Fitting an antibody to a helical face of a ribbon-helix-helix protein

A protein surface that mixes charged and nonpolar side chains poses two problems at once. Covering its carboxylates and amides strips away water, so they need new polar partners, while its hydrocarbon needs a partner of matching shape. The site considered here, on a bacterial ribbon-helix-helix domain-containing protein, was such a surface, and the binder was an antibody Fv. All structures and outcomes were computed predictions, untested by experiment.

Target sequence: MEKRSVSLAGHRTSVALEPEFWQAIDEIAAERGVSLAGLIAEIDRSRDETNLASALRLMVLARYRPSPGTGD

Starting antibody: VH: QVQLVQSGAEVKKPGASVKVSCKAFGYTFARYSIHWVRQAPGQGLEWVGWIHTLLGQARYAQKFQGRVTMTRDTSISTAYMELSRLRSDDTAVYYCARSYSSEDSILLDYWGQGTMVTVSS VL: DIQMTQSPSSVSASVGDRVTIACQASQSISNYLNWYQQRPGKAPQLLIYKASTLQSGVPSRFSGSGSGTDFTLTINSLQPEDFATYYCQQSLKVPFTFGGGTKLEIK

Structure prediction before any mutation:
Amino acid sequence: MEKRSVSLAGHRTSVALEPEFWQAIDEIAAERGVSLAGLIAEIDRSRDETNLASALRLMVLARYRPSPGTGD
Amino acid sequence: QVQLVQSGAEVKKPGASVKVSCKAFGYTFARYSIHWVRQAPGQGLEWVGWIHTLLGQARYAQKFQGRVTMTRDTSISTAYMELSRLRSDDTAVYYCARSYSSEDSILLDYWGQGTMVTVSS
Amino acid sequence: DIQMTQSPSSVSASVGDRVTIACQASQSISNYLNWYQQRPGKAPQLLIYKASTLQSGVPSRFSGSGSGTDFTLTINSLQPEDFATYYCQQSLKVPFTFGGGTKLEIK
Repeated sequence: MEKRSVSLAGHRTSVALEPEFWQAIDEIAAERGVSLAGLIAEIDRSRDETNLASALRLMVLARYRPSPGTGD
Repeated sequence: QVQLVQSGAEVKKPGASVKVSCKAFGYTFARYSIHWVRQAPGQGLEWVGWIHTLLGQARYAQKFQGRVTMTRDTSISTAYMELSRLRSDDTAVYYCARSYSSEDSILLDYWGQGTMVTVSS
Repeated sequence: DIQMTQSPSSVSASVGDRVTIACQASQSISNYLNWYQQRPGKAPQLLIYKASTLQSGVPSRFSGSGSGTDFTLTINSLQPEDFATYYCQQSLKVPFTFGGGTKLEIK
């Protein structure tokens, strides 16, 4: 587990994820041209009742999920 | 002692393909992405693309889209870059580098020794 | 793509001099800028990340500053081993473009 601290809505929040997930989250942020904190804030605002770490993992899962019908 | 060891120099004719390997030592390969950066003789550094080493997805600079394929084999901690339809202006040293993230900044902290690819008729 | 422009393209200096190298981004990159040193015949090595943070093992004579579009690498009291080519790289948005490099030569 790797912890990263970010400022969300004026409060510091610590998020712990496996390094393999941080690798993906960094890639998503860089593809969008936003900071890590900006991406995490976006996910934090848009999540329903899912905790932040779970919401981030689900974002990674959705981003890397194979397209329907390809078999990948 | 983190180390990236690349395959040897290649000489190719225009229109051919080349596949360069990058074997990682001293860390858990699947935890960090691999970037590829090239340098033509006497020129600067040019980012080619990167690959998620666990999931196998890659992204390329637009200039190389359609001609480059980046893959990896996690069982032997090795990343690959294949460049097809080679032209003389693809002559360069090709580096692999490990991606590390510190203070929200993505940086390339360890580099391979480079692989010279020469394209000549 | 974010273009990175370095100046000067080369500079001649003597051991003990202070040298300043500039890097400019075509759009704001906040402080997501790295500096690399490349000695002749060698792979690049990371010097500075996030504009001003020294990588472990880098001598304190190196410093970085700037934010937004304008960045500076400063080398105080040049040593013989500092004669190399220096590259900036933006790390905000793919493709992670490099500057054209600044070659530091012995006067």

Numbering ran sequentially along each chain. Antibody residues are labelled heavy or light, and all others belong to the target. Each design was compared with the template, meaning the best design up to that point.

The first design swapped heavy Ala30 to Thr and heavy Gln57 to Asn. The alanine had made a backbone hydrogen bond to target Gln23, while the glutamine had hydrogen-bonded to Arg63 and rested against Tyr64. The pair was predicted to improve binding and became the template. Threonine kept the backbone bond, and the shorter asparagine kept Tyr64 but let go of Arg63. Heavy Ser101 also lost a hydrogen bond to Asp26, so the contacts did not explain the gain.

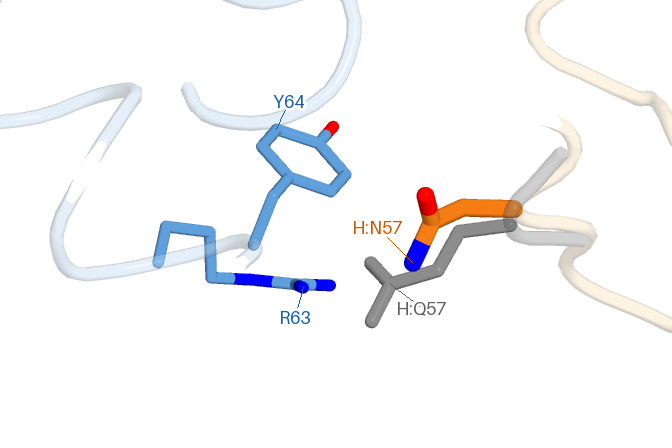
Heavy Gln57 to Asn beside target Arg63 and Tyr64, with the old side chain gray, the new one orange and the target residues blue. Here and below, any dashes link polar atoms that lie close in one sampled model; only those that persist from model to model count as bonds in the text.

Next, heavy Leu55, which lay against target Tyr64, was swapped to Phe, and heavy Asp104, which lay against Leu36, to Gly. Binding was predicted to improve, and both swaps were carried forward. The phenylalanine reached Phe21 and Val60 as well as Tyr64, whereas the glycine only grazed Arg4, Asp26 and Leu36. Fuller coverage of a nonpolar patch probably helped, as might the removal of a carboxylate near Asp26, but this design could not separate the two.

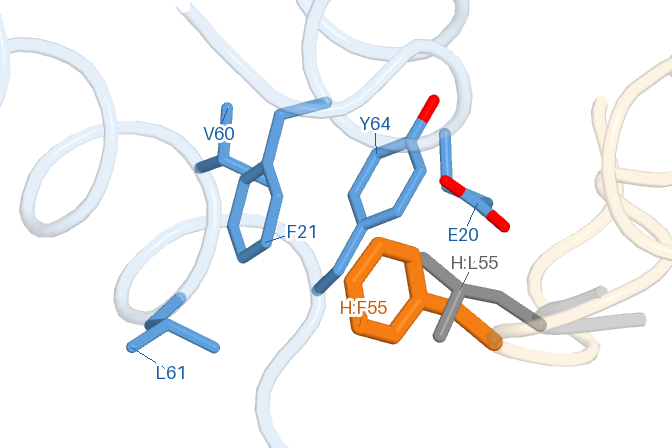
Heavy Leu55 to Phe among target Phe21, Val60, Leu61 and Tyr64.

Heavy Phe55, now touching target Phe21, Val60 and Tyr64, was then swapped to Val alone. This was predicted to impair binding severely, and the template stood. Valine retained only Tyr64, and nearby heavy His52 lost its hydrogen bond to the Glu20 backbone. A new salt bridge between heavy Arg31 and Glu20 did not compensate. Being hydrophobic was apparently insufficient without the reach to span the patch.

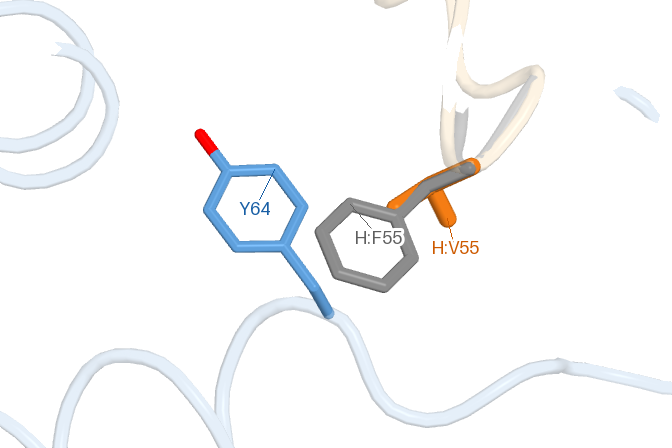
Heavy Phe55 to Val beside target Tyr64, with the old binder laid onto the new pose.

Another design combined heavy His52 to Ile with light Val94 to Ser. Besides bonding to the Glu20 backbone, the histidine had nestled among target Glu20, Gln23, Ala24 and Tyr64. The valine had touched target Ala30 and Glu31, sharing a backbone hydrogen bond with the former. Together the swaps were predicted to impair binding greatly, and were dropped. The complex could not be placed reliably, so no new contacts could be read. Isoleucine's lack of a side-chain hydrogen bond donor and serine's smaller nonpolar surface were both plausible causes.

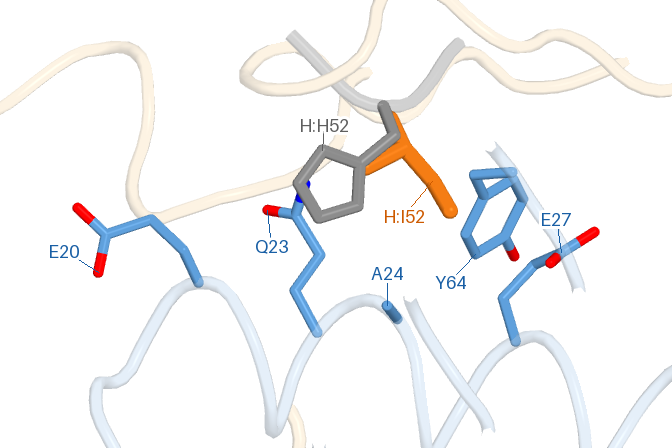
Heavy His52 to Ile with target Glu20, Gln23, Ala24, Glu27 and Tyr64.

Heavy Leu54 to Gly came with heavy Gly104 to Ala. The leucine had leaned on target Glu20, and the glycine had sat at the edge of Arg4, Asp26 and Leu36. Predicted binding was badly impaired, and neither swap was kept. Again no trustworthy arrangement emerged. Removing the leucine may have cost packing and loosened its loop, or the added methyl group may have disturbed the other loop.

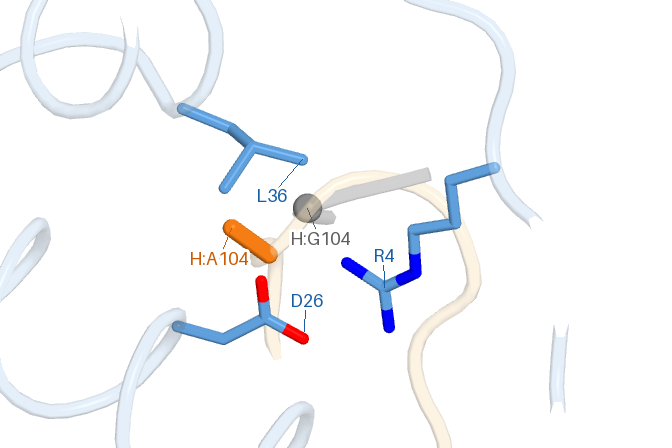
Heavy Gly104 to Ala near target Arg4, Asp26 and Leu36, with the variant laid onto the earlier design's pose.

In the template, heavy Ser101 hydrogen-bonded to target Arg4 and once more to Asp26. Swapping it to Trp was predicted to impair binding sharply, so serine stayed. The indole lay across Asp26 and Glu27 and made neither of those bonds. Covering carboxylates with a largely nonpolar ring was probably a poor exchange for a small hydroxyl able both to donate and to accept hydrogen bonds.

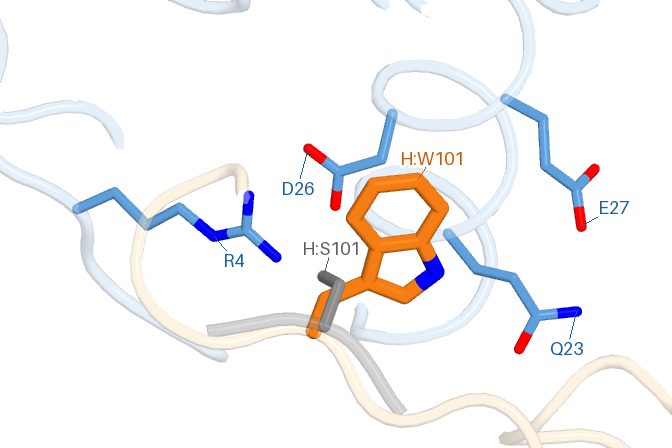
Heavy Ser101 to Trp with target Arg4, Gln23, Asp26 and Glu27.

Heavy Leu54, still resting on target Glu20, was next swapped to Phe. The swap was predicted to improve binding and entered the template. The ring kept the same partner, while neighboring heavy Phe55 gained contact with Leu61. Glutamate has methylene groups behind its charge, and the broader side chain may have covered them better while settling its neighbor into the nonpolar patch.

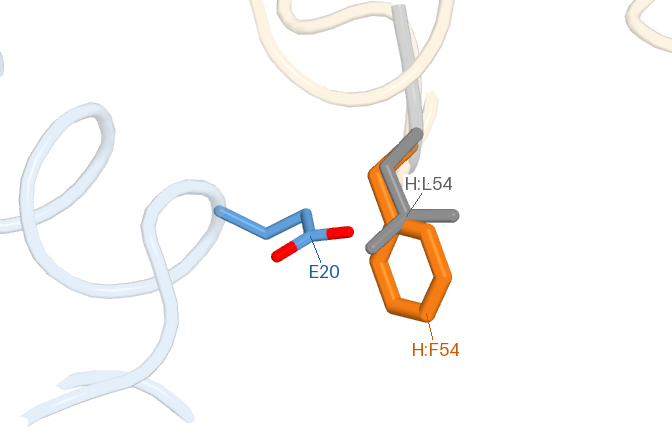
Heavy Leu54 to Phe beside target Glu20.

Light Val94 to Tyr altered the residue that touched target Ala30 and Glu31 and bonded to the backbone of that alanine. It was predicted to impair binding and was set aside. Tyrosine preserved the backbone bond and the Glu31 contact but no longer packed against the alanine. The compact, branched valine seemed to fit this part of the helix better than a long aromatic side chain did.

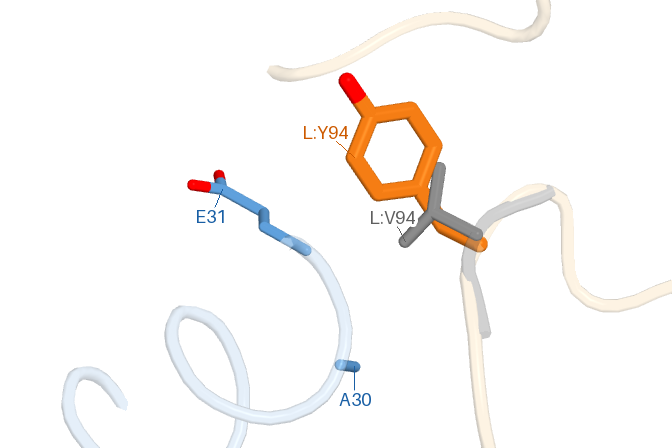
Light Val94 to Tyr beside target Ala30 and Glu31.

Heavy Phe55 to Tyr was paired with heavy Gly104 to Glu. By now the phenylalanine touched target Phe21, Ala24, Val60, Leu61 and Tyr64, while the glycine still skimmed Arg4, Asp26 and Leu36. These swaps were predicted to impair binding strongly, leaving the template unchanged. Tyrosine met only Tyr64 and Pro66, glutamate lay on Leu36, and heavy Ser101 lost its bond to Asp26. The cost of burying a hydroxyl may have displaced the ring, and the new carboxylate may have been repelled by Asp26.

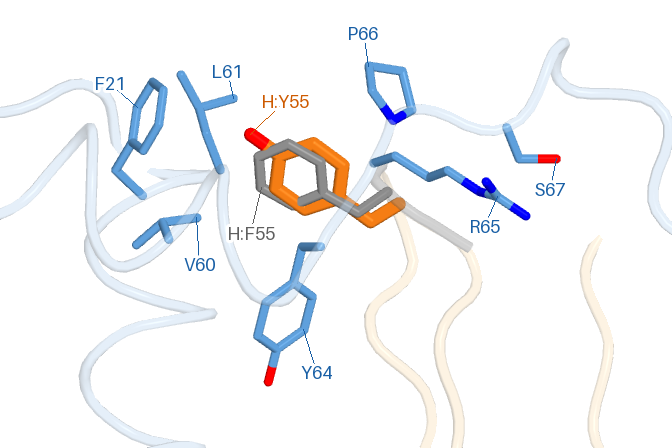
Heavy Phe55 to Tyr with target Phe21, Val60, Leu61, Tyr64 and Pro66.

The following design swapped heavy Tyr32 to Phe and heavy Gly104 to Phe. The tyrosine had no lasting target contact, and the glycine had only its marginal ones. The combination was predicted to impair binding and was not retained. Heavy Phe32 brushed target Gln23, while heavy Phe104 settled against Arg4, Val6 and Leu36. This added contact did not account for the setback, although losing glycine's backbone freedom might have contributed.

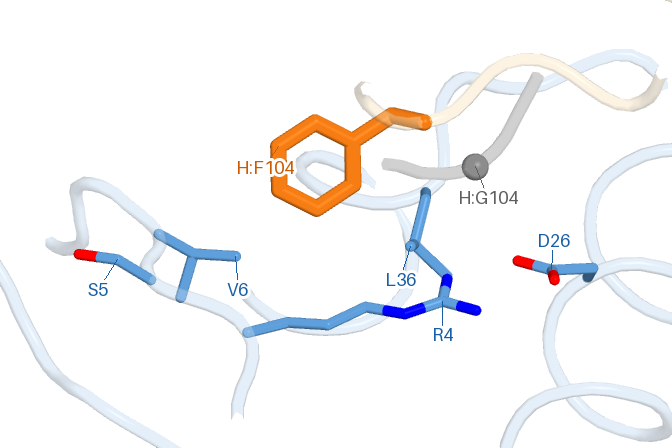
Heavy Gly104 to Phe with target Arg4, Val6, Asp26 and Leu36.

Heavy His52 to Tyr and heavy Ser101 to Met were then made together. The histidine had hydrogen-bonded to the target Glu20 backbone, and the serine to Arg4 and Asp26. The prediction was of greatly impaired binding, and both original residues remained. No dependable structure of the complex was obtained. Methionine could not replace the hydroxyl's bonds, and tyrosine was probably too long to mimic histidine, but their shares of the loss were unknown.

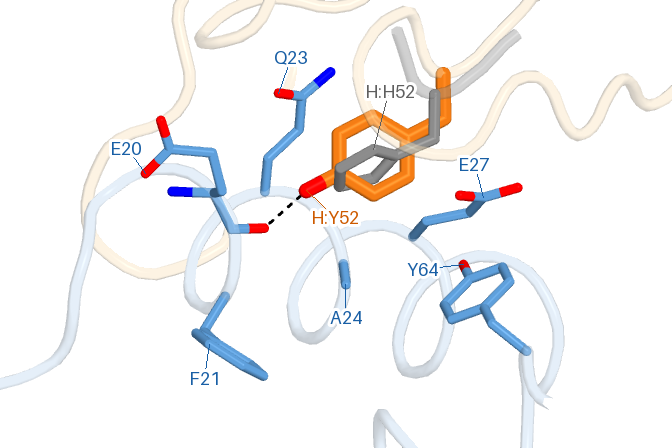
Heavy His52 to Tyr among target Glu20, Phe21, Gln23, Ala24, Glu27 and Tyr64.

Heavy Glu103, in only glancing contact with target Arg4 and Leu36, was swapped to Asp. Binding was predicted to stay about the same, and the template kept glutamate. Aspartate met the same residues just as lightly. Shortening a peripheral side chain while preserving its charge presumably changed little that the target encountered.

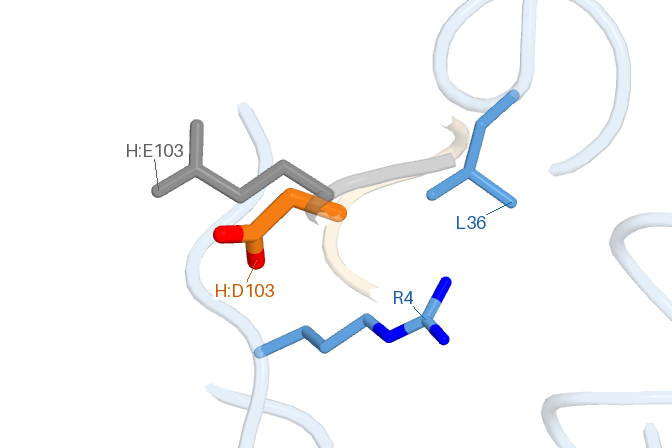
Heavy Glu103 to Asp near target Arg4 and Leu36.

Heavy Phe55 to Leu was combined with light Leu92 to Lys. The phenylalanine had covered the nonpolar patch around target Phe21, and the light-chain leucine had rested on Gly33. This pair was predicted to impair binding and was discarded. Heavy Leu55 reached only Tyr64, as it had at the start, and the lysine passed loosely over target Ala30, Gly33, Val34 and Ser35. Packing thinned at both sites, so either could have been responsible.

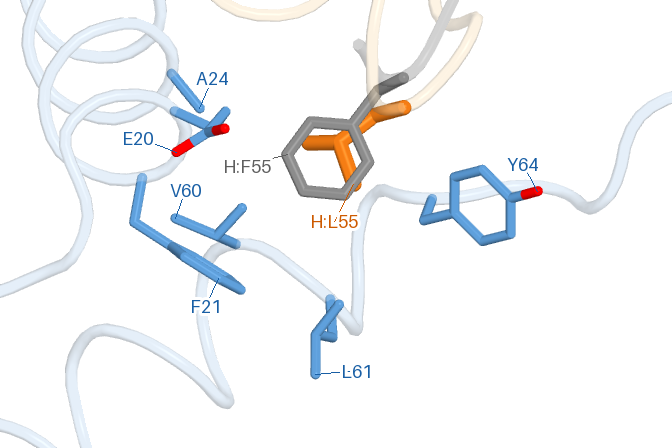
Heavy Phe55 to Leu among target Phe21, Ala24, Val60, Leu61 and Tyr64.

Heavy Phe55 to Trp, on that same patch, came with light Phe96 to Tyr, at a position touching target Ala30. The swaps were predicted to impair binding by a wide margin, and the template held. Tryptophan kept Phe21, Val60 and Tyr64 but missed Ala24 and Leu61, while tyrosine still touched the alanine as before. The indole may have been too bulky to seat fully, or the light chain's new hydroxyl may have been poorly accommodated.

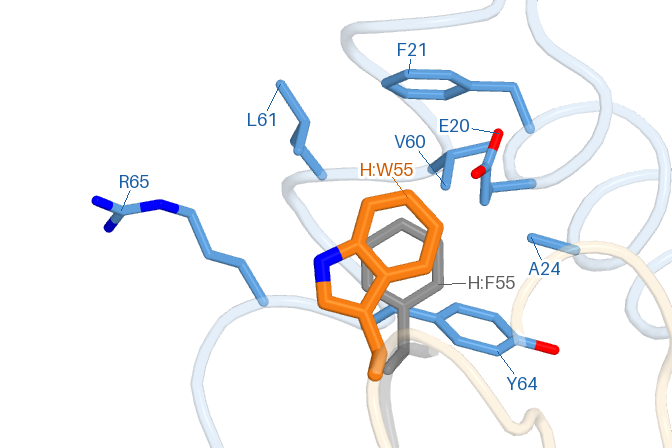
Heavy Phe55 to Trp among target Phe21, Ala24, Val60, Leu61 and Tyr64.

Heavy His52, with its bond to the target Glu20 backbone and its packing against Glu20, Gln23, Ala24 and Tyr64, was swapped to Phe alone. That was predicted to impair binding severely, and histidine was retained. The new ring touched Gln23, Ala24 and Glu27 but made no hydrogen bond, and heavy Phe55 lost Phe21. Aromatic character alone did not suffice. The site appeared to need a small ring with a well-placed donor, consistent with the designs carrying isoleucine or tyrosine there.

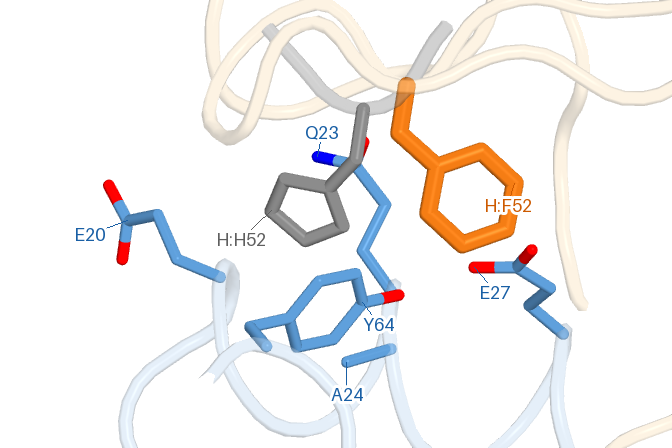
Heavy His52 to Phe with target Glu20, Gln23, Ala24, Glu27 and Tyr64.

The best design overall carried five heavy-chain swaps: Ala30 to Thr, Leu54 to Phe, Leu55 to Phe, Gln57 to Asn and Asp104 to Gly. Together they were predicted to improve binding greatly over the start, and the interface was modelled with confidence.

Final antibody: VH: QVQLVQSGAEVKKPGASVKVSCKAFGYTFTRYSIHWVRQAPGQGLEWVGWIHTFFGNARYAQKFQGRVTMTRDTSISTAYMELSRLRSDDTAVYYCARSYSSEGSILLDYWGQGTMVTVSS VL: DIQMTQSPSSVSASVGDRVTIACQASQSISNYLNWYQQRPGKAPQLLIYKASTLQSGVPSRFSGSGSGTDFTLTINSLQPEDFATYYCQQSLKVPFTFGGGTKLEIK

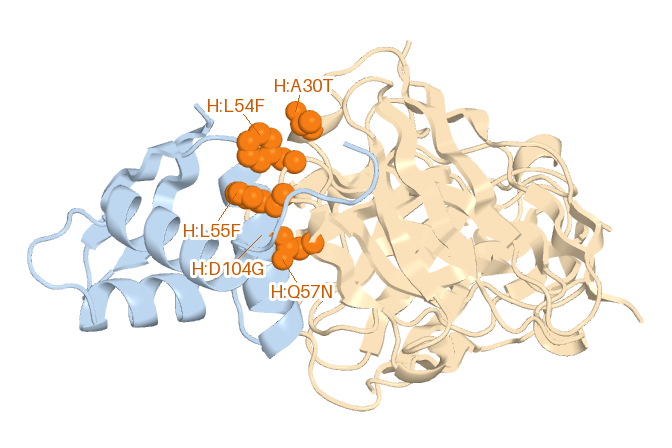
The whole final complex, with the target pale blue, the binder pale orange and the side chains that differ from the start as orange spheres.

The predictions favored an interface anchored by the second heavy-chain binding loop: heavy Phe55 on the patch formed by target Phe21, Ala24, Val60, Leu61 and Tyr64, heavy Phe54 against Glu20, and heavy His52 bonded to the Glu20 backbone. They also favored a small hydroxyl at heavy position 101 for Arg4 and Asp26, and a compact nonpolar side chain at light position 94 for target Ala30. Glycine at heavy position 104, light Leu92 and light Phe96 belonged to the preferred design but were never varied alone. Heavy Ser33, Trp50, Arg59 and Ile106 engaged the acidic stretch of Asp26, Glu27 and Glu31 and went untested.

The predictions argued against trading those hydrogen-bonding side chains at heavy positions 52 and 101 for bulky, less polar ones, and against shrinking heavy Phe55. Less directly, they disfavored enlarging that ring or giving it a hydroxyl. Predicted binding was best with closely fitted hydrocarbon on the nonpolar patch and small polar partners for the polar groups around it.